User: The target is a ferritin-like domain-containing protein from Paeniclostridium sordellii, and the binder is a 71-residue minibinder. How does the starting design sit?
Target: MKLYEYIYLANMYIQISKVEMHHLDILGQVITLLGGNPQYRGSYSTNFKPWNRSFVYYGVNICERLYKDLESEYSAIASYKRHIEIIDDDYIRKILQRIILDEKVHIKHFKSAIKKYCN
Starting design: MSLLEQYRSYLSAGDSDSAFFAFLQLLVQAVKEGNLELLKETVETARENGIKVDIDTDEYSSGEDLRRRFQ

In silico complex, binder last:
Amino acid sequence: MKLYEYIYLANMYIQISKVEMHHLDILGQVITLLGGNPQYRGSYSTNFKPWNRSFVYYGVNICERLYKDLESEYSAIASYKRHIEIIDDDYIRKILQRIILDEKVHIKHFKSAIKKYCN
Amino acid sequence: MSLLEQYRSYLSAGDSDSAFFAFLQLLVQAVKEGNLELLKETVETARENGIKVDIDTDEYSSGEDLRRRFQ
């Protein structure tokens, strides 16, 4: 019985990972564009790792992992919103806004999985 | 190096994120290939490393039974 739940979650995480890899590629291109403009050069070098979650605690419980990944999505959105407020470039703001929309879809997936398999 | 050997290596190194993804990939591989031995070994490896896995591998009578249930 629990195997079905793991297979569902595996497919969910594969889909999310593909979108996150696409985001990293886009953000890499943004860093290159900002590197050509000294005003923006220092703003993004360390903040473009929304996928790289550095959780110290390794949970053996899938529900703990789902809650940690949900928290990471909210943290990523907060970071992108902060950068949208300080970046004076409409093209870069639109890119970050689109990435935020994708993160909100991931949040819906995590919340649905938590509701279905946790409590 | 097989995916199972990679999983064991990630666990030994304390690379929790890589281990989590390797575990999920091993489960998908086992059901796709009808490989009940891989499923059992994956679950056993996780349990040996203190990971709680509520998968009853004795529920599946054969690799063909496993593949059939997940087609």
């Amino acid at each position: 019985m629990k195997l079905y739940e793991y297979i569902y979650l595996a497919n969910m995480y594969i889909q999310i990972s593909k979108v996150e890899m696409h985001h990293l590629d886009i953000l890499g291109q943004v860093i290159t564009l900002l590197g050509g403009n000294p005003q923006y050069r220092g703003s993004y070098s360390t903040n473009f790792k929304p996928w790289n979650r550095s959780f110290v605690y390794y949970g053996v419980n899938i529900c703990e992992r789902l809650y940690k990944d949900l928290e990471s999505e909210y943290s990523a959105i907060a970071s992108y919103k902060r950068h949208i407020e300080i970046i004076d470039d409409d093209y870069i703001r639109k890119i970050l806004q689109r990435i935020i929309l994708d993160e909100k879809v991931h949040i819906k997936h995590f919340k649905s999985a938590i509701k279905k398999y946790c409590n | 190096m097989s995916l199972l050997e990679q999983y064991r290596s990630y666990l030994s190194a304390g690379d929790s994120d890589s281990a989590f993804f390797a575990f999920l990939q091993l489960l998908v591989q086992a059901v796709k290939e009808g490989n009940l031995e891989l499923l059992k070994e994956t679950v056993e490896t996780a349990r040996e490393n203190g990971i709680k896995v509520d998968i009853d591998t004795d529920e599946y009578s054969s690799g063909e039974d496993l593949r059939r249930r997940f087609q």

Advisor: Mostly through helix 2. Its F20, F21 and L24 lie against the target's Y13, its F23 and L27 reach the target's Y6, and D17 forms a salt bridge with the target's R65. In a loop, I51 meets the target's Y58 and V60, while D54 pairs with the target's K2. F70, on the last helix, covers the target's L3, Y4 and I7. Every verdict on binding here rests on interface scores from predicted structures, not on measurements.

User: Take S16→G + I51→F. S16 touches the target's Y58 from helix 2, and I51 sits in the loop against Y58 and V60. Is this mutant predicted to be the better binder?

Advisor: Yes, predicted far better, and both substitutions carry forward. F51 now spans the target's Y58 through I62, while G16 only grazes Y58 and R65. Next to F51, K52 gains a backbone pairing with the target's V60. D54 trades its salt bridge with K2 for a hydrogen bond to the backbone of M1. The larger aromatic ring probably helps by covering more of the target's loop, though S16→G came with it.

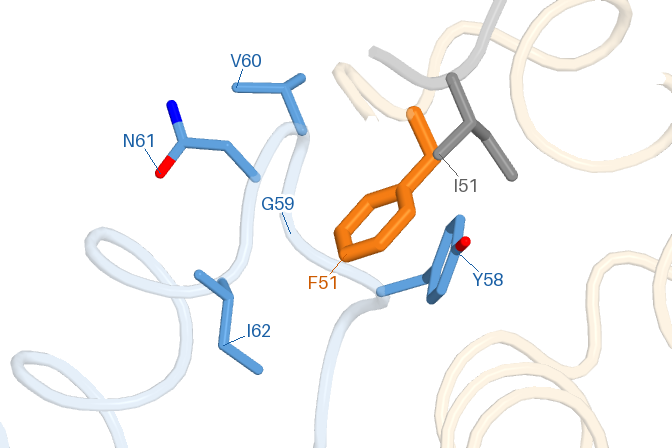
Close-up of I51→F, with the target's Y58, G59, V60, N61 and I62. Each close-up shows one of several predicted models, with close polar atoms joined by dashes; the discussion ignores those that don't recur across predictions.

User: Next, F21→Y + L66→V. F21, on helix 2, rests on the target's Y13 and S17; L66, on helix 4, just reaches L3. Does the mutant gain or lose affinity?

Advisor: It is predicted to lose affinity, so neither substitution is kept. Y21 still rests on the target's Y13 and S17, V66 still grazes L3, and D54 even picks up contact with Y6. The contacts don't explain the drop.

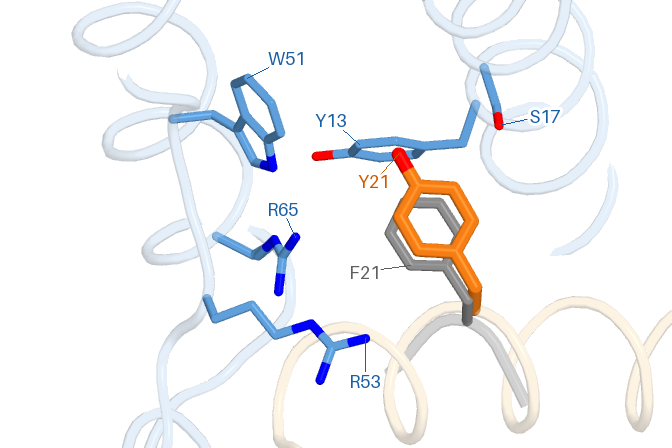
Close-up of F21→Y, with the target's Y13, S17, W51, R53 and R65.

User: Consider L24→M + K32→Q. L24 lies mid-helix 2 against the target's A10 and Y13, while K32, further along that helix, has no steady contact with the target. Does this raise, lower or preserve binding?

Advisor: The prediction is that it raises binding, and both substitutions join the best design so far. M24 keeps the same two neighbors, A10 and Y13, and Q32 still touches nothing on the target. The contact pattern gives no reason for the gain, and the two changes can't be separated.

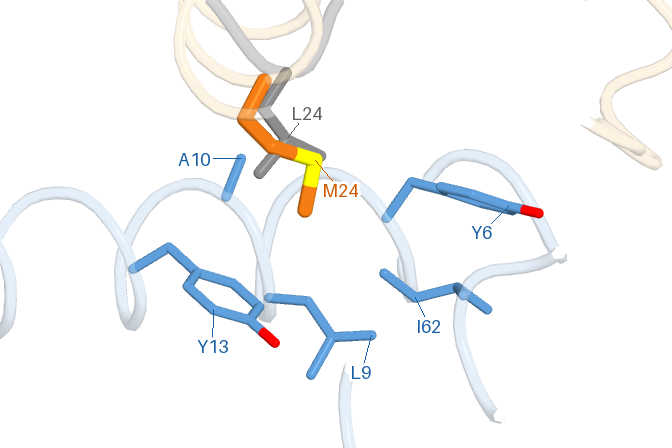
Close-up of L24→M, with the target's Y6, L9, A10, Y13 and I62.

User: Now four on helix 2: G16→S + D17→W + F20→H + F21→V. G16 skims the target's Y57, Y58 and R65; D17 holds the salt bridge with R65; F20 covers Y13, Y58, I62 and R65; F21 meets Y13 and S17. Is this one predicted better?

Advisor: Yes, predicted better, and all four are carried forward. S16 now hydrogen-bonds the target's R65 through both backbone and side chain, and rests on V56. W17 gives up the salt bridge but covers the target's Y13, I16 and S17. H20 hydrogen-bonds Y57, again through backbone and side chain, and V21 keeps only S17. The binder's L11 and F51 also come to rest on Y57. A plausible reason is that new polar bonds and W17's broad aromatic surface outweigh the lost charge pair, but no single substitution can take the credit.

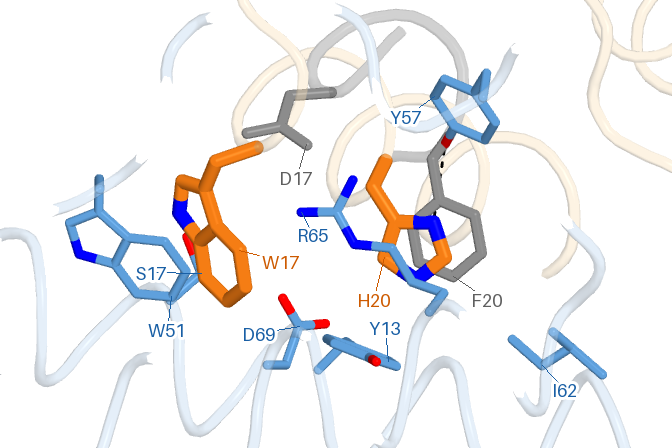
Close-up of D17→W and F20→H, with the target's S17, Y13, W51, Y57, I62, R65 and D69.

User: What about S16→Y + N49→Q? S16 has those bonds to the target's R65 and its contact with V56; N49, at the end of helix 3, lightly touches Y57 and Y58. Is affinity gained or lost?

Advisor: Lost, by a large margin in the predictions, so the best design so far stands. Neither Y16 nor Q49 holds any steady contact with the target. L11 comes off Y57, and G50 loses its backbone pairing with the target's G59. Tyrosine is probably too bulky where serine fits, although N49→Q may contribute.

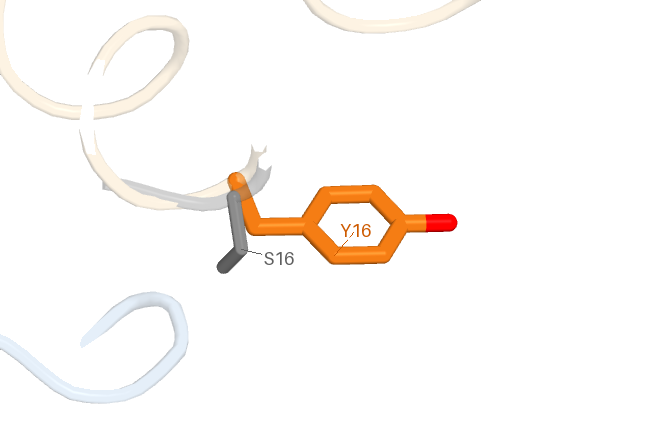
S16→Y with the old binder laid onto the new pose; no target residue is close enough to be drawn.

User: Consider H20→F + F70→V. H20 contacts the target's Y13, Y57 and R65 and hydrogen-bonds Y57; F70 covers L3, Y4 and I7. Is binding raised, lowered or preserved?

Advisor: Preserved, as far as the prediction can tell, and the mutant isn't adopted. F20 loses Y57 and its hydrogen bonds but gains the target's I62. V70 keeps L3 and Y4 and drops I7. S16 also loses its backbone bond to R65. The apolar contact with I62 may offset the lost polar bonds.

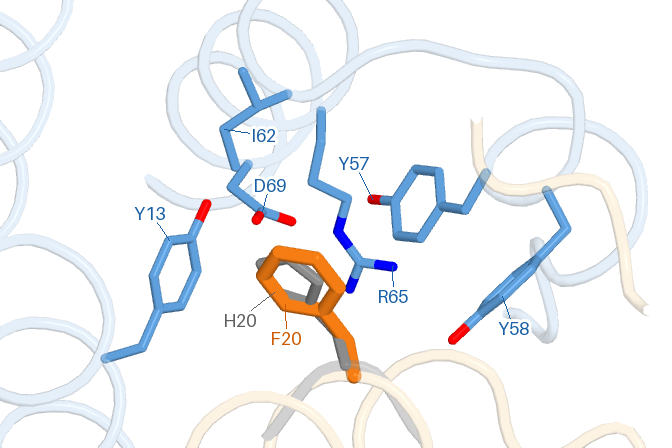
Close-up of H20→F, with the target's Y13, Y57, Y58, I62, R65 and D69.

User: Then F23→K + F51→M. F23, on helix 2, grazes the target's Y6 and Y57. F51 touches Y57, V60, N61 and I62 and pairs backbone to backbone with Y57. Is the mutant the better binder?

Advisor: No, it is predicted far worse, and nothing changes in the best design so far. K23 and M51 both end up without steady target contact, and K52 loses its backbone pairing with V60. Losing the aromatic ring at 51 is a likely factor, but a new positive charge at 23 arrives with it.

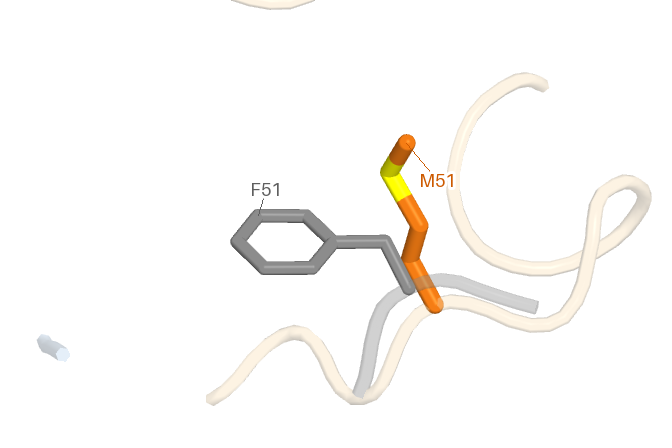
F51→M with the old binder laid onto the new pose; no target residue is close enough to be drawn.

User: H20→F comes back, now with F51→E. The old contacts are as before: H20 on the target's Y13, Y57 and R65, F51 along the loop from Y57 to I62. Does affinity rise or fall?

Advisor: It falls, and the predicted loss is large, so H20 and F51 stay. F20 again meets the target's Y13, I62 and R65, but E51 reaches only Y58, and S16 loses both bonds to R65. H20→F was also in the mutant with V70 that came out level, so suspicion falls on E51: a charged side chain probably suits this apolar contact poorly. The partner substitutions differ, so that isn't proof.

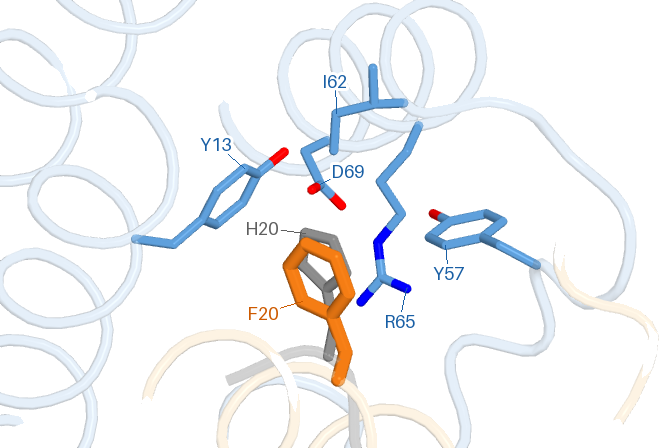
Close-up of H20→F, with the target's Y13, Y57, I62, R65 and D69.

User: Consider A19→T + F23→Y + V28→I + F70→M. On helix 2, A19 brushes the target's Y57, F23 brushes Y6 and Y57, and V28 brushes I7, A10, N11 and I14; F70 covers L3, Y4 and I7. Does this raise, lower or preserve binding?

Advisor: It lowers binding sharply, by prediction, and none of the four is kept. M70 holds all three old neighbors, and I28 settles on the target's A10 and N11. T19 and Y23 lose theirs, while F51, itself unchanged, comes away from Y57, N61 and I62. That loosening in the loop fits the result, but which substitution causes it is unclear.

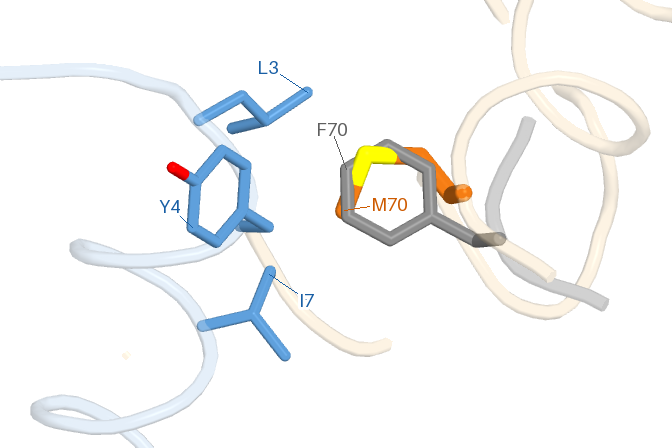
Close-up of F70→M, with the target's L3, Y4 and I7.

User: How about H20→S + V28→G, with H20 bonded to the target's Y57 and V28 lightly touching I7, A10, N11 and I14? Is it predicted better?

Advisor: No, predicted far worse; both original residues remain. The model doesn't settle on a trustworthy binding arrangement, so there are no new contacts to read. Both side chains shrink, which may leave too little surface against the target, but the two effects can't be told apart.

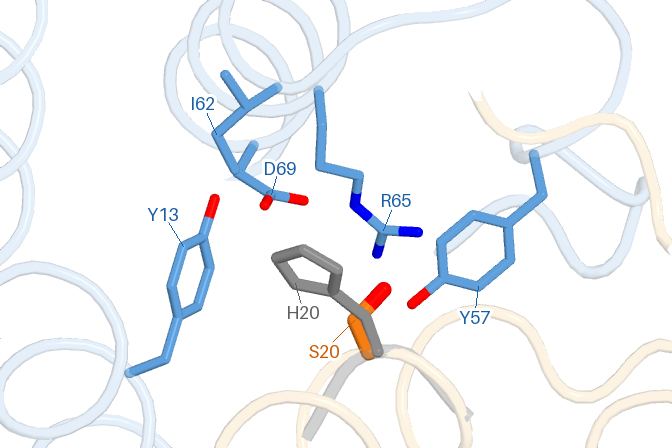
H20→S laid onto the earlier design's pose, with the target's Y13, Y57, I62, R65 and D69.

User: L39→P + F70→Y: L39, on helix 3, rests on the target's L3, and F70 covers L3, Y4 and I7. Gain or loss of affinity?

Advisor: A large loss is predicted, so L39 and F70 are retained. P39 still meets L3, and Y70 keeps Y4 and I7 but not L3. The whole binder shifts, though, and S16 loses both hydrogen bonds to the target's R65. Proline fits poorly inside a helix, which may be part of the trouble; Y70 could be another part.

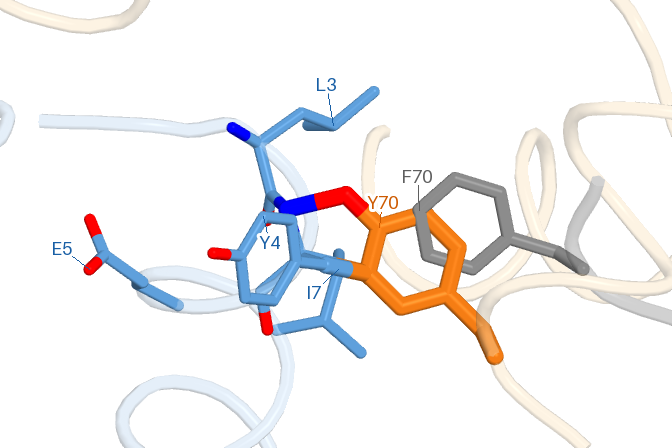
Close-up of F70→Y, with the target's L3, Y4, E5 and I7.

User: Consider M24→R + Y60→H. M24 sits on the target's A10 and Y13, and Y60, in the loop before helix 4, rests on L3. What happens to binding?

Advisor: The predictions lower it greatly, and the best design so far is unchanged. No dependable placement of the binder emerges, so the new side chains have no contacts to report. A positive charge at 24 probably sits badly against A10 and the ring of Y13, but Y60→H may matter too.

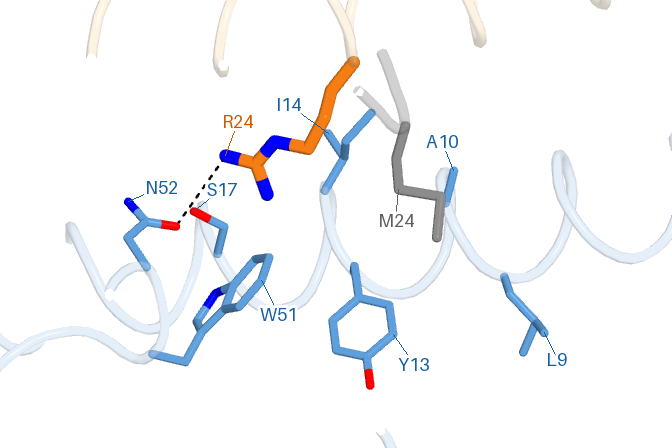
Close-up of M24→R, with the target's L9, A10, Y13, I14, S17, W51 and N52.

User: V28→A + F70→L keeps both positions apolar. V28 grazes the target's I7, A10, N11 and I14; F70 covers L3, Y4 and I7. Is this the better binder?

Advisor: No, predicted far worse, and neither substitution is accepted. Again the modelled complex is too uncertain to give contacts. Both new side chains are smaller, so lost apolar surface is a reasonable guess, without showing which position matters more.

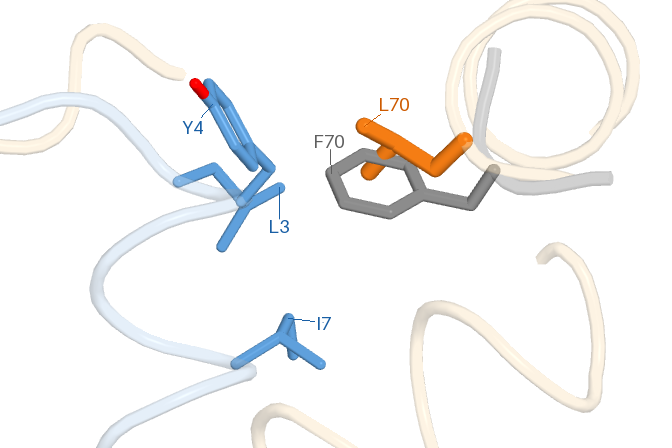
F70→L laid onto the earlier design's pose, with the target's L3, Y4 and I7.

User: And L39→Q + G50→Q? L39 rests on the target's L3, and G50 pairs backbone to backbone with G59. Does the mutant gain or lose affinity?

Advisor: It loses affinity, heavily according to the prediction, so L39 and G50 stay. Where the binder would sit can't be read with any confidence. Q39 puts a polar group where leucine met the apolar L3, a likely cost, while the part played by Q50 remains open.

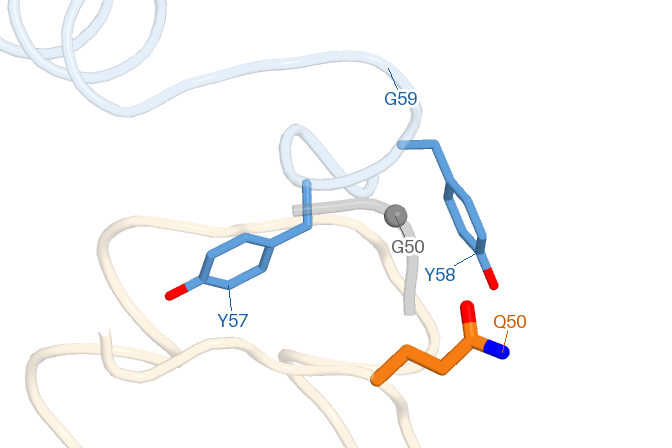
G50→Q laid onto the earlier design's pose, with the target's Y57, Y58 and G59.

User: Consider V21→F + M24→L. V21 touches the target's S17, and M24 touches A10 and Y13. Phenylalanine and leucine are what the starting design had at these positions. Is binding raised, lowered or preserved?

Advisor: Lowered, and by a lot, in the predictions; V21 and M24 are kept. F21 reaches the target's I14 as well as S17, and L24 swaps Y13 for Y58. The binder moves, costing S16 both bonds to R65 and L11 its contact with Y57. The larger ring at 21 may crowd the current arrangement, in which W17 is a neighbor, but L24 changes at the same time.

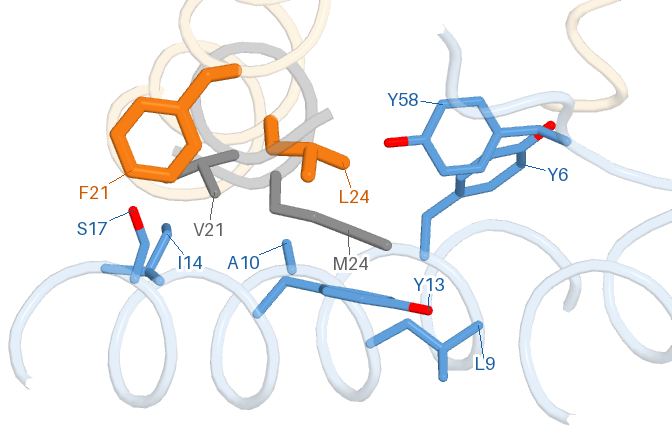
Close-up of M24→L and V21→F, with the target's Y6, L9, A10, Y13, I14, S17 and Y58.

User: V21→F again, this time with A13→S. A13, on helix 1, just touches the target's R53, and V21 touches S17. Is the mutant predicted better?

Advisor: No, predicted far worse, and it is set aside. F21 finds the target's I14 and S17 once more, S13 touches nothing steadily, and the binder shifts with the same losses at L11 and S16. Two mutants with different partners now point to F21 being too large here, though neither tests it alone.

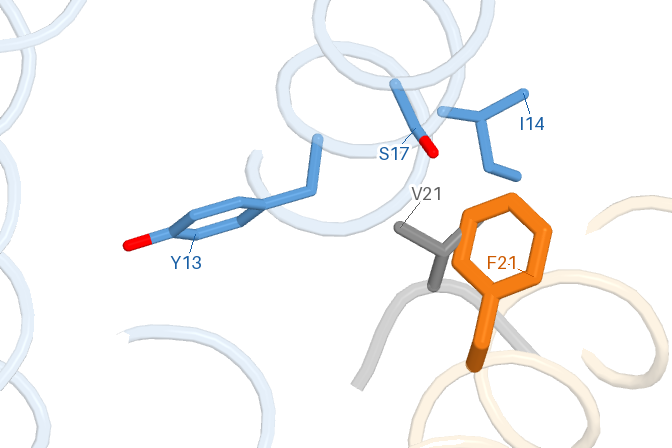
Close-up of V21→F, with the target's Y13, I14 and S17.

User: Now H20→F + M24→L, with H20 bonded to the target's Y57 and M24 on A10 and Y13. Gain or loss?

Advisor: A loss of affinity is predicted, so H20 and M24 remain. L24 adds the target's Y6 to A10 and Y13, and F20 gains I62, yet H20's hydrogen bonds to Y57 are gone, and L11 and F51 leave Y57 too. The weakened hold on Y57 may outweigh the extra apolar contact.

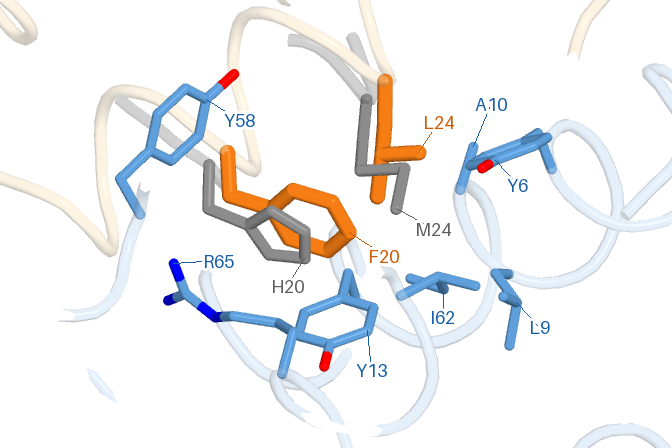
Close-up of H20→F and M24→L, with the target's Y6, L9, A10, Y13, Y58, I62 and R65.

User: Consider L11→Y + W17→E. L11, on helix 1, rests on the target's Y57; W17 covers Y13, I16 and S17. Which way does binding go?

Advisor: Down, and far down, by prediction; both residues are retained. No reliable bound arrangement appears, so there are no new contacts to compare. An acid at 17 isn't impossible, since D17 paired with the target's R65 at the start, but glutamate can't replace tryptophan's aromatic surface. L11→Y may also contribute.

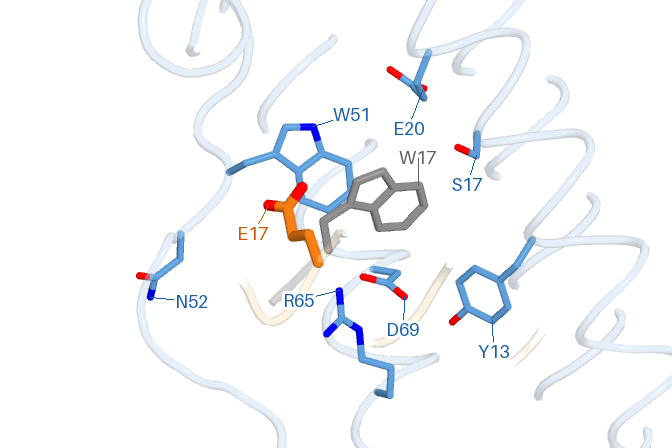
W17→E laid onto the earlier design's pose, with the target's Y13, S17, E20, W51, N52, R65 and D69.

User: Last, M24→V + D54→Y. M24 touches the target's A10 and Y13; D54 hydrogen-bonds Y6 and the backbone of M1. Is this mutant the better binder?

Advisor: No, it is predicted far worse, and the best design so far stands. V24 meets A10 and I14 instead of Y13. Y54 moves to the target's Y58 and G59, giving up M1 and Y6, and the binder shifts enough to break S16's bonds to R65. Losing the aspartate's polar bonds is a likely cost, with V24 a possible second one.

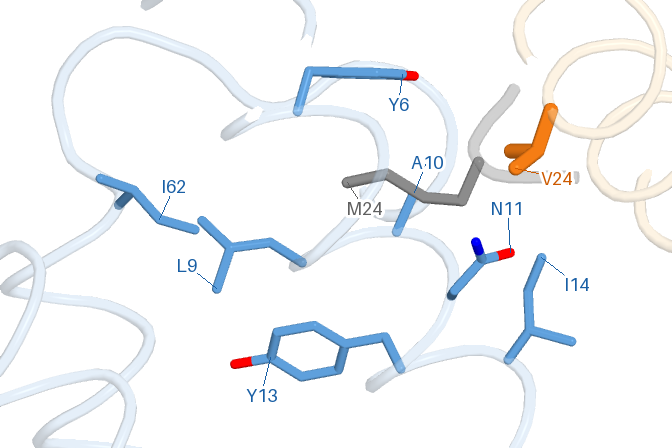
Close-up of M24→V, with the target's Y6, L9, A10, N11, Y13, I14 and I62.

User: So which design comes out on top, and what separates it from the start?

Advisor: The mutant that brought in S16, W17, H20 and V21 together remains the best. It differs from the start by D17→W, F20→H, F21→V, L24→M, K32→Q and I51→F, with S16 back to its original serine, and it is predicted to bind far better.
Best design: MSLLEQYRSYLSAGDSWSAHVAFMQLLVQAVQEGNLELLKETVETARENGFKVDIDTDEYSSGEDLRRRFQ

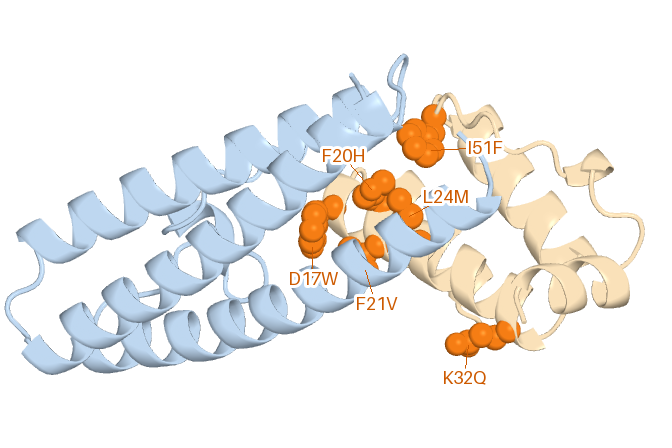
The whole final complex, target pale blue and binder pale orange, with the side chains that differ from the start as orange spheres.

User: What does this target want from a binder, then?

Advisor: The predictions favor an aromatic anchor at 51, where phenylalanine covers the target's loop from Y57 to I62; methionine and glutamate there both appear in far weaker mutants. On helix 2, they favor a small residue at 16, ideally serine bonded to R65, and a broad aromatic at 17 over Y13, I16 and S17. Position 20 suits histidine, which bonds Y57; phenylalanine may come close, depending on its partners. Valine looks best at 21 beside W17, and methionine at 24 against A10 and Y13, where leucine, valine and arginine all came in weaker mutants.

Around the target's L3, Y4 and I7, apolar L39 and F70 are the safer choices, though valine at 70 was tolerated alongside F20. Aspartate at 54 earns its place through M1 and Y6. What to avoid is charge at 24 or 51, bulk at 16 or 21, and polar or helix-breaking residues at 39. Nearly all of this comes from paired substitutions, so these are leanings to test one at a time, and whether any of these designs binds is still unknown.